# Fitting a minibinder to a cytidyltransferase-like domain

A surface that mixes greasy side chains, exposed backbone and charged groups poses a problem of placement. A binder has to bury nonpolar area without stranding a polar group or bringing like charges together. Here the surface belongs to a cytidyltransferase-like domain-containing protein from an unclassified Candidatus Gracilibacteria organism, and the binder is a helical protein of 63 residues.

Target sequence: MFENREKNMQKGKTKIFKTGMVFGTFDLFHAGHEFYICEAKKHCENLVVVVARDARVLSGKGFLPNENEDLRREKIAKFLEKKFGENPGNHAIIGDEKNIFAPIEQFSPEILFFGYDQKVPEKILSEKFPNIQTMRIGSYFPEKFKSSILRKNLEKNPEK

Starting binder: QYTALDEVIAFLLYNGEGVDPEAFDRFMSGFDPEDFTPEELEILREMRERIEEHQREREAARR

The predicted pose of the binder on its target:
Amino acid sequence: MFENREKNMQKGKTKIFKTGMVFGTFDLFHAGHEFYICEAKKHCENLVVVVARDARVLSGKGFLPNENEDLRREKIAKFLEKKFGENPGNHAIIGDEKNIFAPIEQFSPEILFFGYDQKVPEKILSEKFPNIQTMRIGSYFPEKFKSSILRKNLEKNPEK
Amino acid sequence: QYTALDEVIAFLLYNGEGVDPEAFDRFMSGFDPEDFTPEELEILREMRERIEEHQREREAARR
């Protein structure tokens, strides 16, 4: 790694986007989902979390999620409010039934966030939405889930 | 107005880490190769390879 003293929070990355967006199933909401959302939020004033419809999960995975889409959305909405307070620009929504890009048209995000392992065709997305940036959250590898490595990496410098 | 590629993008956006090679292949079996340009097919092939490689890494990490 390049050990530049870039403290993770001092966003030397001083750029804060107006609106960012993440997509996902978010079934059985857990600490990993919380980490993902919190990391994305560090880069934007407003975060829109788009929750997959039950039907899309079924068609993609061959089975329904453990929690229906309304419950999954509600848990995220409550988490956003609890964690970030009353920011009316933060949203948890259920994705459109037919037009996957409807949330993008509605909220005009400046940036889309993807998980480390999320398989998306970034080149195609950049061509389709040239004014929207993309970023992978948590340059984090599976072996970094081990407690000692994970703790050190997340704890960079002044991270508390 | 939706292309076949747009549907694949939707599948990937919503089913990220949960997608394994079998699930991807099952989803793709609903499309005709002629629904994609040659460039798109190459990109999809690369995505399939990444999905398979990721599964192998996860299985190896469980040792």

Every structure and every statement about binding comes from prediction, not measurement. Each variant is built on the baseline, the best design so far, and compared with it. At the start, the binder has no reliably modelled position on the target.

## Helix 1 and its flanking loops

The first variant, I9L/L13Y, alters binder Ile9 and Leu13 in helix 1, neither of which has contacts that can be assigned. Carrying these swaps, the modelled complex appears about as stable as the baseline. Its placement is equally uncertain, so the tie says little about either position, and the starting design stays.

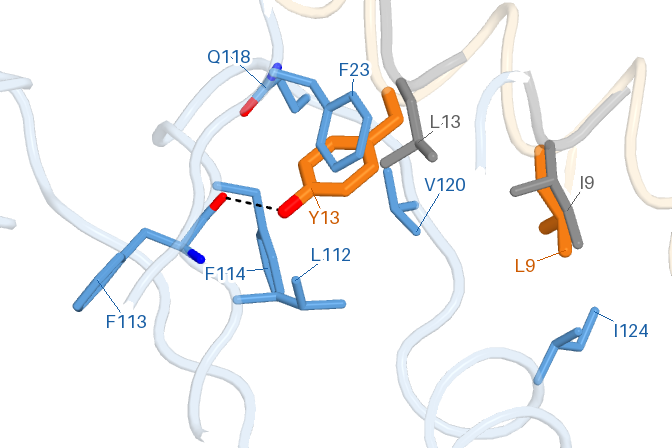
I9L/L13Y near target Phe23, Phe114, Gln118 and Val120, with old side chains in gray, new ones in orange and target residues in blue. The close-ups each come from a single predicted structure, whose polar contacts are dashed; a bond that most other predictions lack is treated as absent in the text.

Y14R/E17G replaces binder Tyr14 in helix 1 and Glu17 in the following loop, again without known partners. The double swap reduces predicted affinity and is dropped. The variant has no dependable pose, so no contact explains the loss.

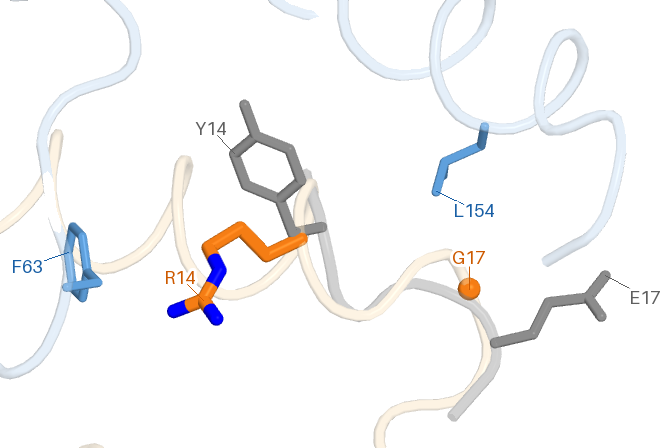
Y14R/E17G with target Phe63 and Leu154, the old binder laid onto the new pose.

Y2P changes binder Tyr2, in the N-terminal loop, whose contacts are likewise undefined. Set against the baseline, its predicted binding is superior, and it becomes the new baseline. The binder now takes a definite position, with helix 1 along the target. Pro2 only grazes target Lys98, so direct contact hardly explains the gain. Proline may instead restrain the backbone leading into the helix.

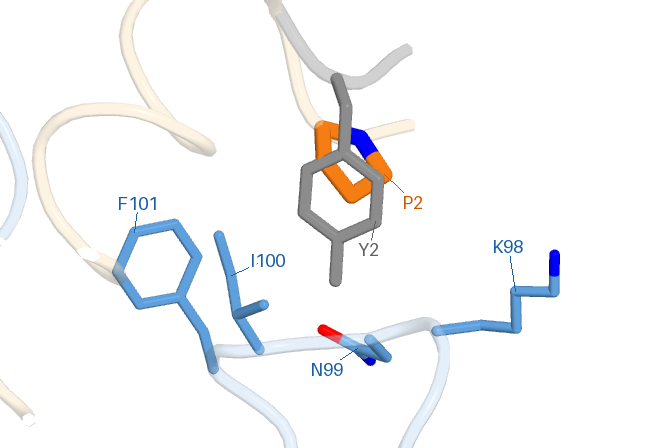
Y2P beside target Lys98, Asn99, Ile100 and Phe101.

P2A/F11A replaces that proline and binder Phe11, which lies against target Gly60 from helix 1. With both swaps, the complex is predicted to form far less readily, and the defined pose disappears. Glycine leaves backbone exposed for a flat ring to cover, which alanine cannot do. The loss of Pro2 may also contribute, and neither swap is kept.

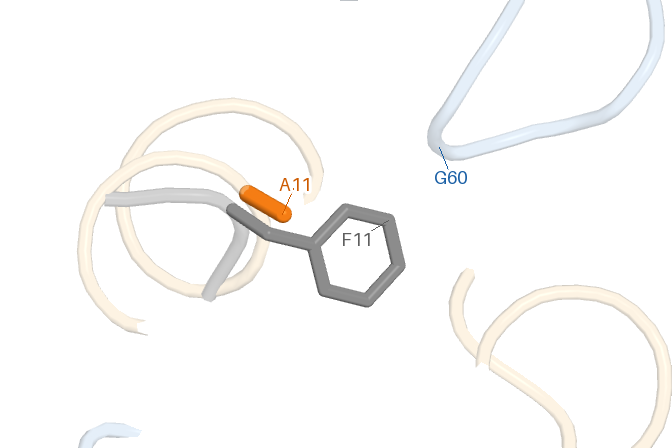
The F11A swap opposite target Gly60.

Y14R is next tried alone. Binder Tyr14 sits in a pocket made of target Phe23, Gly24, Val50, Val51, Ala52 and Arg56. Under this variant, interaction with the target is expected to be strongly disfavoured, so Tyr14 stays. No reliable pose remains. A likely reason is that arginine brings a positive charge into a largely nonpolar pocket already bordered by target Arg56.

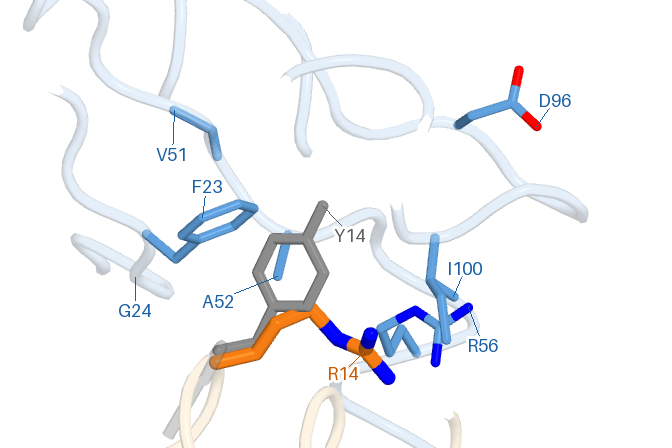
Y14R among target Phe23, Gly24, Val51, Ala52 and Arg56, the variant laid onto the earlier design's pose.

## The target's Gly60 rim and the neighbouring pocket

R26N shortens binder Arg26 in helix 2, which hydrogen-bonds to the backbone of target Gly60 and Lys61. Per the model, the swap probably leaves affinity about unchanged, and the baseline stands. Asn26 makes no lasting contact. The arginine's hydrogen bonds therefore seem to add little, perhaps because water can satisfy the same backbone groups.

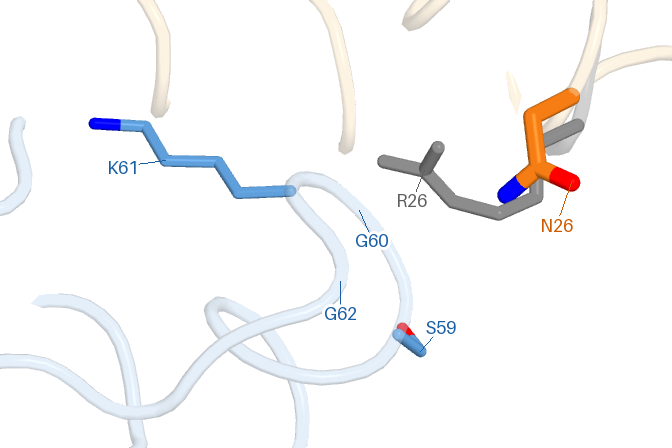
R26N beside target Ser59, Gly60, Lys61 and Gly62.

F11T/R26N repeats that swap and also removes the binder's Phe11 ring from target Gly60. Carrying the pair, the modelled complex appears less stable than the baseline and loses its clear placement, so it is discarded. Because R26N alone is neutral, F11T is the probable cause. Threonine offers little covering surface and, being branched near the backbone, suits a helix poorly.

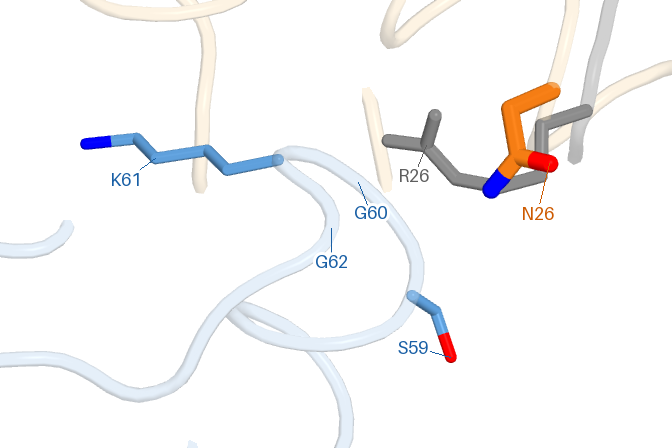
The R26N swap of F11T/R26N, with target Ser59 through Gly62.

Y14E/H54T changes the binder's pocket tyrosine together with His54 in helix 3, which rests on target Asp117. The pair is roughly neutral with respect to predicted affinity and is not adopted. Glu14 forms a salt bridge with target Arg56, packs against Ala52, Arg56 and Ile100, and hydrogen-bonds through its backbone to Thr25. Binder Thr54 touches and hydrogen-bonds to target Lys119, while binder Arg26 loses its backbone bonds to the rim. The new polar contacts may offset the lost ring packing, although the swaps cannot be separated. The contrast with Y14R suggests that the sign of a charge matters here.

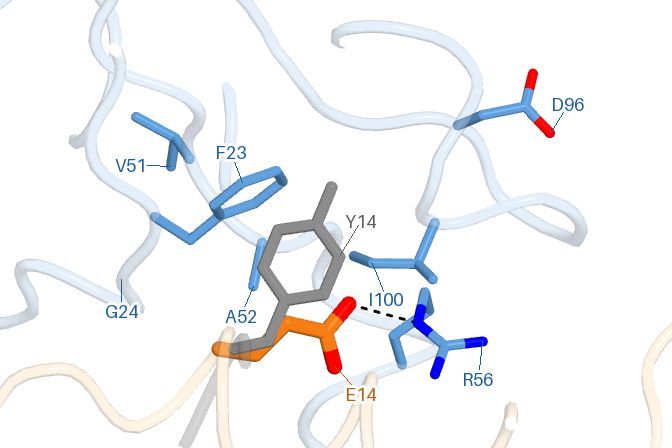
Y14E among target Phe23, Gly24, Ala52, Arg56 and Ile100.

## The binding face of helix 1

I9Y enlarges binder Ile9, which nestles against target Phe101 and Leu125. Compared with the baseline, its predicted binding is far inferior, and isoleucine is retained. The variant cannot be placed reliably. A long, rigid ring with a hydroxyl at its tip probably does not fit a nonpolar space that accommodates a compact aliphatic group.

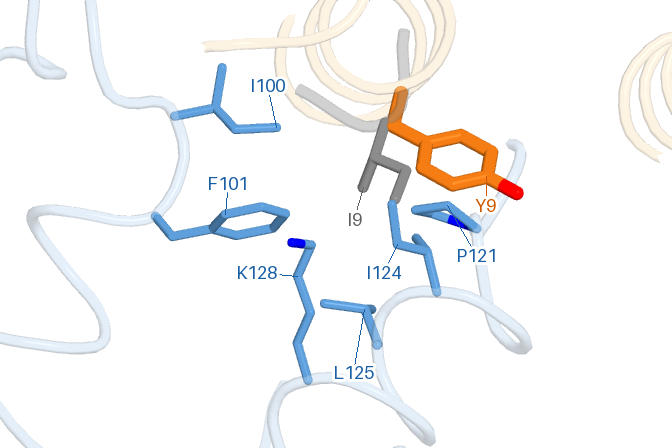
I9Y near target Ile100, Phe101, Pro121, Ile124, Leu125 and Lys128.

F11H/L13M alters the binder ring over target Gly60 and also binder Leu13, which packs against target Phe23 and Phe114 and hydrogen-bonds through its backbone to Gln118. The complex is predicted to form less readily, and the variant is set aside. Both new residues keep the old partners, but binder Ile9 loses target Phe101, and binder Arg26 loses its bond to target Gly60. Histidine may be a poorer cover than the larger, less polar phenylalanine, though this variant does not isolate it.

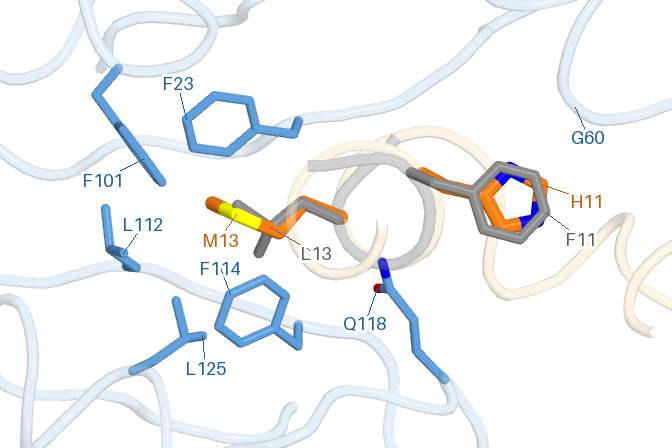
F11H/L13M with target Phe23, Gly60, Phe114 and Gln118.

E7K reverses the charge of binder Glu7, which forms a salt bridge with target Arg56. The interaction is expected to be disfavoured, so Glu7 stays. The pose becomes uncertain, plausibly because an attraction has turned into a repulsion. As with Y14R, a positive group near target Arg56 fares poorly.

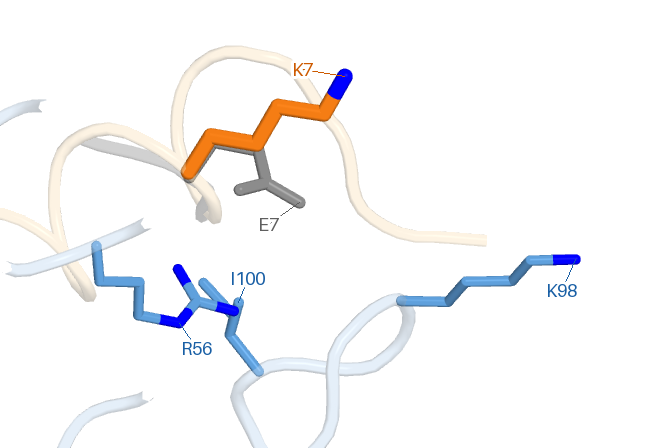
E7K near target Arg56, Lys98 and Ile100.

P2Y/L13M restores tyrosine where binder Pro2 brushes target Lys98, and again replaces binder Leu13 against target Phe23 and Phe114. In the model, this probably does not alter affinity appreciably, and the baseline is unchanged. Tyr2 lies against target Asn99 and Phe101, while Met13 keeps the leucine's contacts and adds Ile100. Binder Ile9 also reaches target Pro121, and binder Tyr14 reaches target Ile100. Proline is thus not essential for a defined pose, and the extra packing may make up for its removal. Methionine appears tolerable, which points tentatively to His11 as the liability in F11H/L13M.

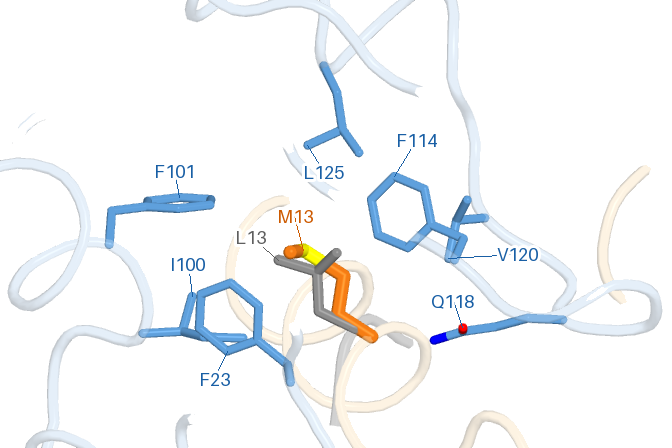
The L13M swap among target Phe23, Ile100, Phe101, Phe114 and Gln118.

L5H/E17R replaces binder Leu5, which packs against target Ile124, and binder Glu17, which only skims target His33. Carrying both swaps, the modelled complex appears much less stable than the baseline, and it is rejected. No clear pose survives. Histidine may weaken a nonpolar contact, and arginine adds positive charge near a lysine-rich target, but the blame cannot be apportioned.

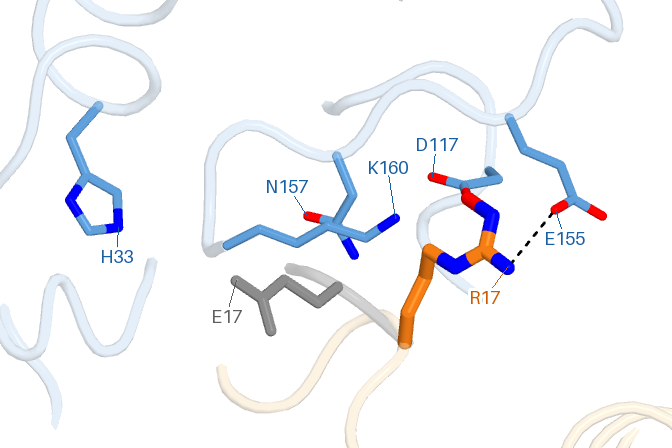
The E17R swap with target His33, Asp117, Glu155, Asn157 and Lys160.

L12M/L13Y changes adjacent binder leucines whose backbones hydrogen-bond to target Gln118, with Leu13 also contacting target Phe23 and Phe114. The pair reduces predicted affinity, and both leucines stay. The pose is again unresolved. Tyrosine may be too bulky for a space that takes leucine or methionine, although Met12 could share responsibility. The earlier tie involving L13Y arose when there was no defined interface to disturb.

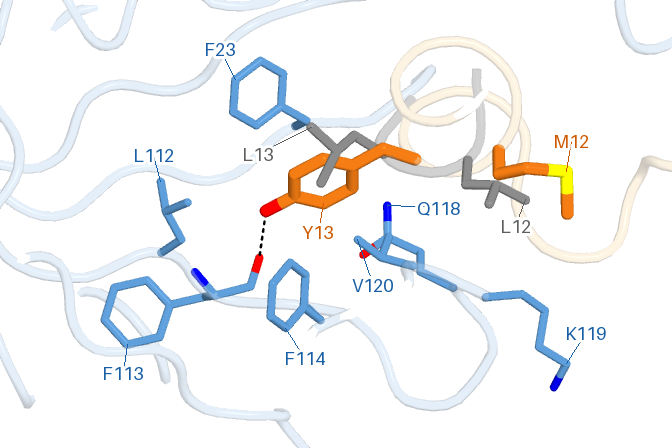
L12M/L13Y near target Phe23, Phe114, Gln118, Lys119 and Val120.

## The loop after helix 1 and the edges of the site

N15Y/G16P alters the loop leaving helix 1, where binder Asn15 has only glancing contact with target Lys61 and Gln118, and binder Gly16 with Gln118. Against the baseline, its predicted binding is superior, and both swaps are carried forward. Tyr15 lies along target Lys61, Pro16 packs against target Gly24, Tyr36 and Phe141, and binder Glu17 also comes to touch Phe141. A ring can cover the hydrocarbon part of a lysine, and proline both adds nonpolar surface and stiffens a loop. Either swap, or both, could supply the gain.

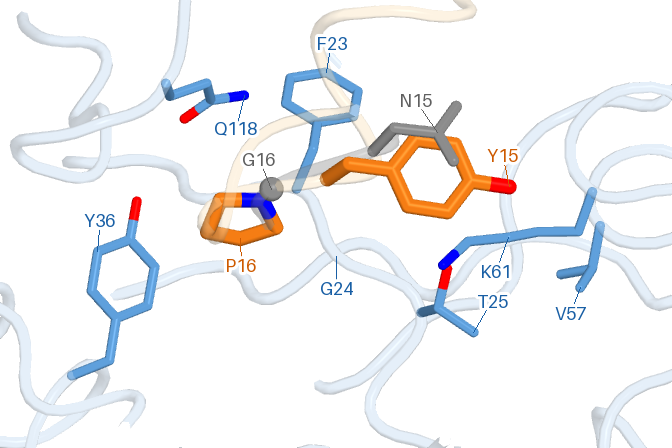
N15Y/G16P with target Gly24, Thr25, Tyr36, Lys61 and Gln118.

L5M/R58K changes binder Leu5, against target Ile124, and binder Arg58 in helix 3, which has no persistent partner. The complex is predicted to form more readily, and this variant becomes the baseline. Met5 keeps the contact with target Ile124, Lys58 remains free, and binder Leu12 gains packing against target Val120. Flexible methionine may let helix 1 settle more closely, but the contact changes are small and neither swap is tested alone.

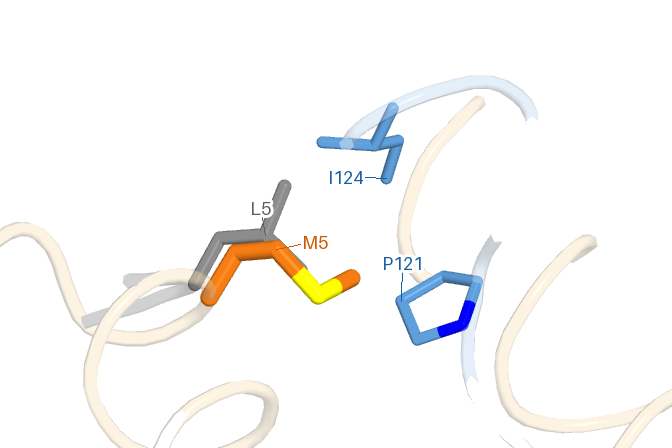
The L5M swap beside target Pro121 and Ile124.

R26Y returns to binder Arg26 in helix 2, which in this baseline hydrogen-bonds to the backbone of target Lys61. Under this variant, interaction with the target is expected to be favoured, and the swap is kept. Tyr26 spreads across target Gly60, Lys61 and Gly62. Since asparagine gives up the arginine's hydrogen bonds at no evident cost, the gain probably comes from covering this glycine-rich stretch with a flat ring.

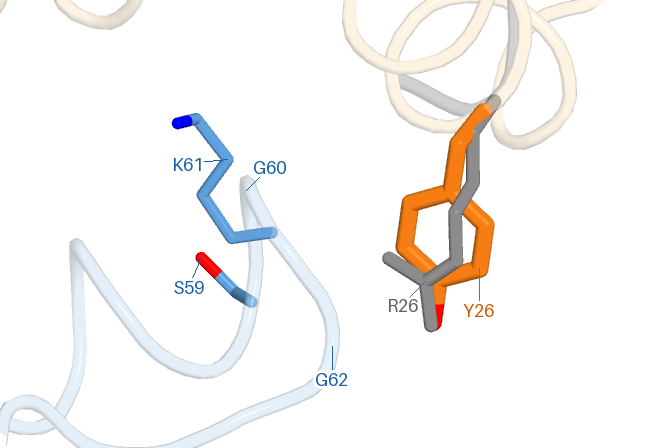
R26Y beside target Ser59, Gly60, Lys61 and Gly62.

G30K adds a long side chain at binder Gly30 in helix 2, which makes no stable contact with the target. Per the model, it probably leaves affinity much the same, so glycine remains. Lys30 hydrogen-bonds to the backbone of target Ser59. As with Arg26, a bond from a flexible side chain to this rim seems to bring little net benefit.

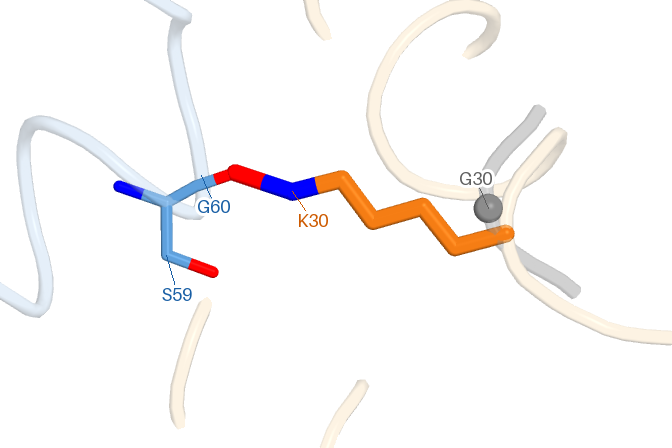
G30K near target Ser59 and Gly60.

## What the target asks of a binder

The best design is the R26Y variant, which carries Y2P/L5M/N15Y/G16P/R26Y/R58K relative to the start. Its predicted binding is far better than that of the starting binder, and its interface is modelled with confidence.

Final binder: QPTAMDEVIAFLLYYPEGVDPEAFDYFMSGFDPEDFTPEELEILREMRERIEEHQREKEAARR

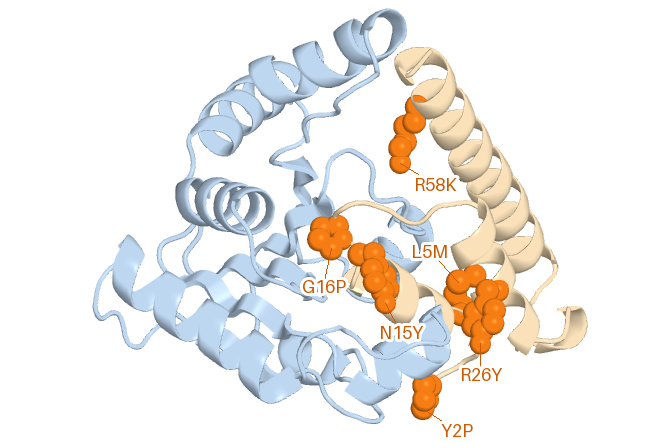
The whole final complex, with the target in pale blue, the binder in pale orange and side chains that differ from the start as orange spheres.

The predictions favour an interface carried by helix 1, with aliphatic side chains on the target's nonpolar patches. Binder Met5 meets target Ile124, Ile9 meets Phe101 and Pro121, Leu12 meets Val120, and Leu13 meets Phe23 and Phe114. Binder Tyr14 fills the pocket around target Gly24 and Ala52, and the binder backbone at positions 12 to 14 hydrogen-bonds to target Gln118 and Thr25. Acidic residues complement nearby charges, binder Glu7 pairing with target Arg56 and binder Asp6 with target Lys128, though Asp6 is never varied.

Around target Gly60 and Lys61, the predictions favour aromatic rings at binder positions 11, 15 and 26, with the clearest evidence at 26. They also favour proline at binder position 2 and, alongside Tyr15, at position 16. Helix 3 adds contacts with the target stretch from Asp117 to Ile124, but its preferences are scarcely tested.

The changes to avoid are positive charge at binder positions 7 and 14, tyrosine at 9 and probably at 13, and probably small or polar replacements for Phe11. On the target's glycine-rich rim, the predictions reward covering the backbone more than adding hydrogen bonds to it.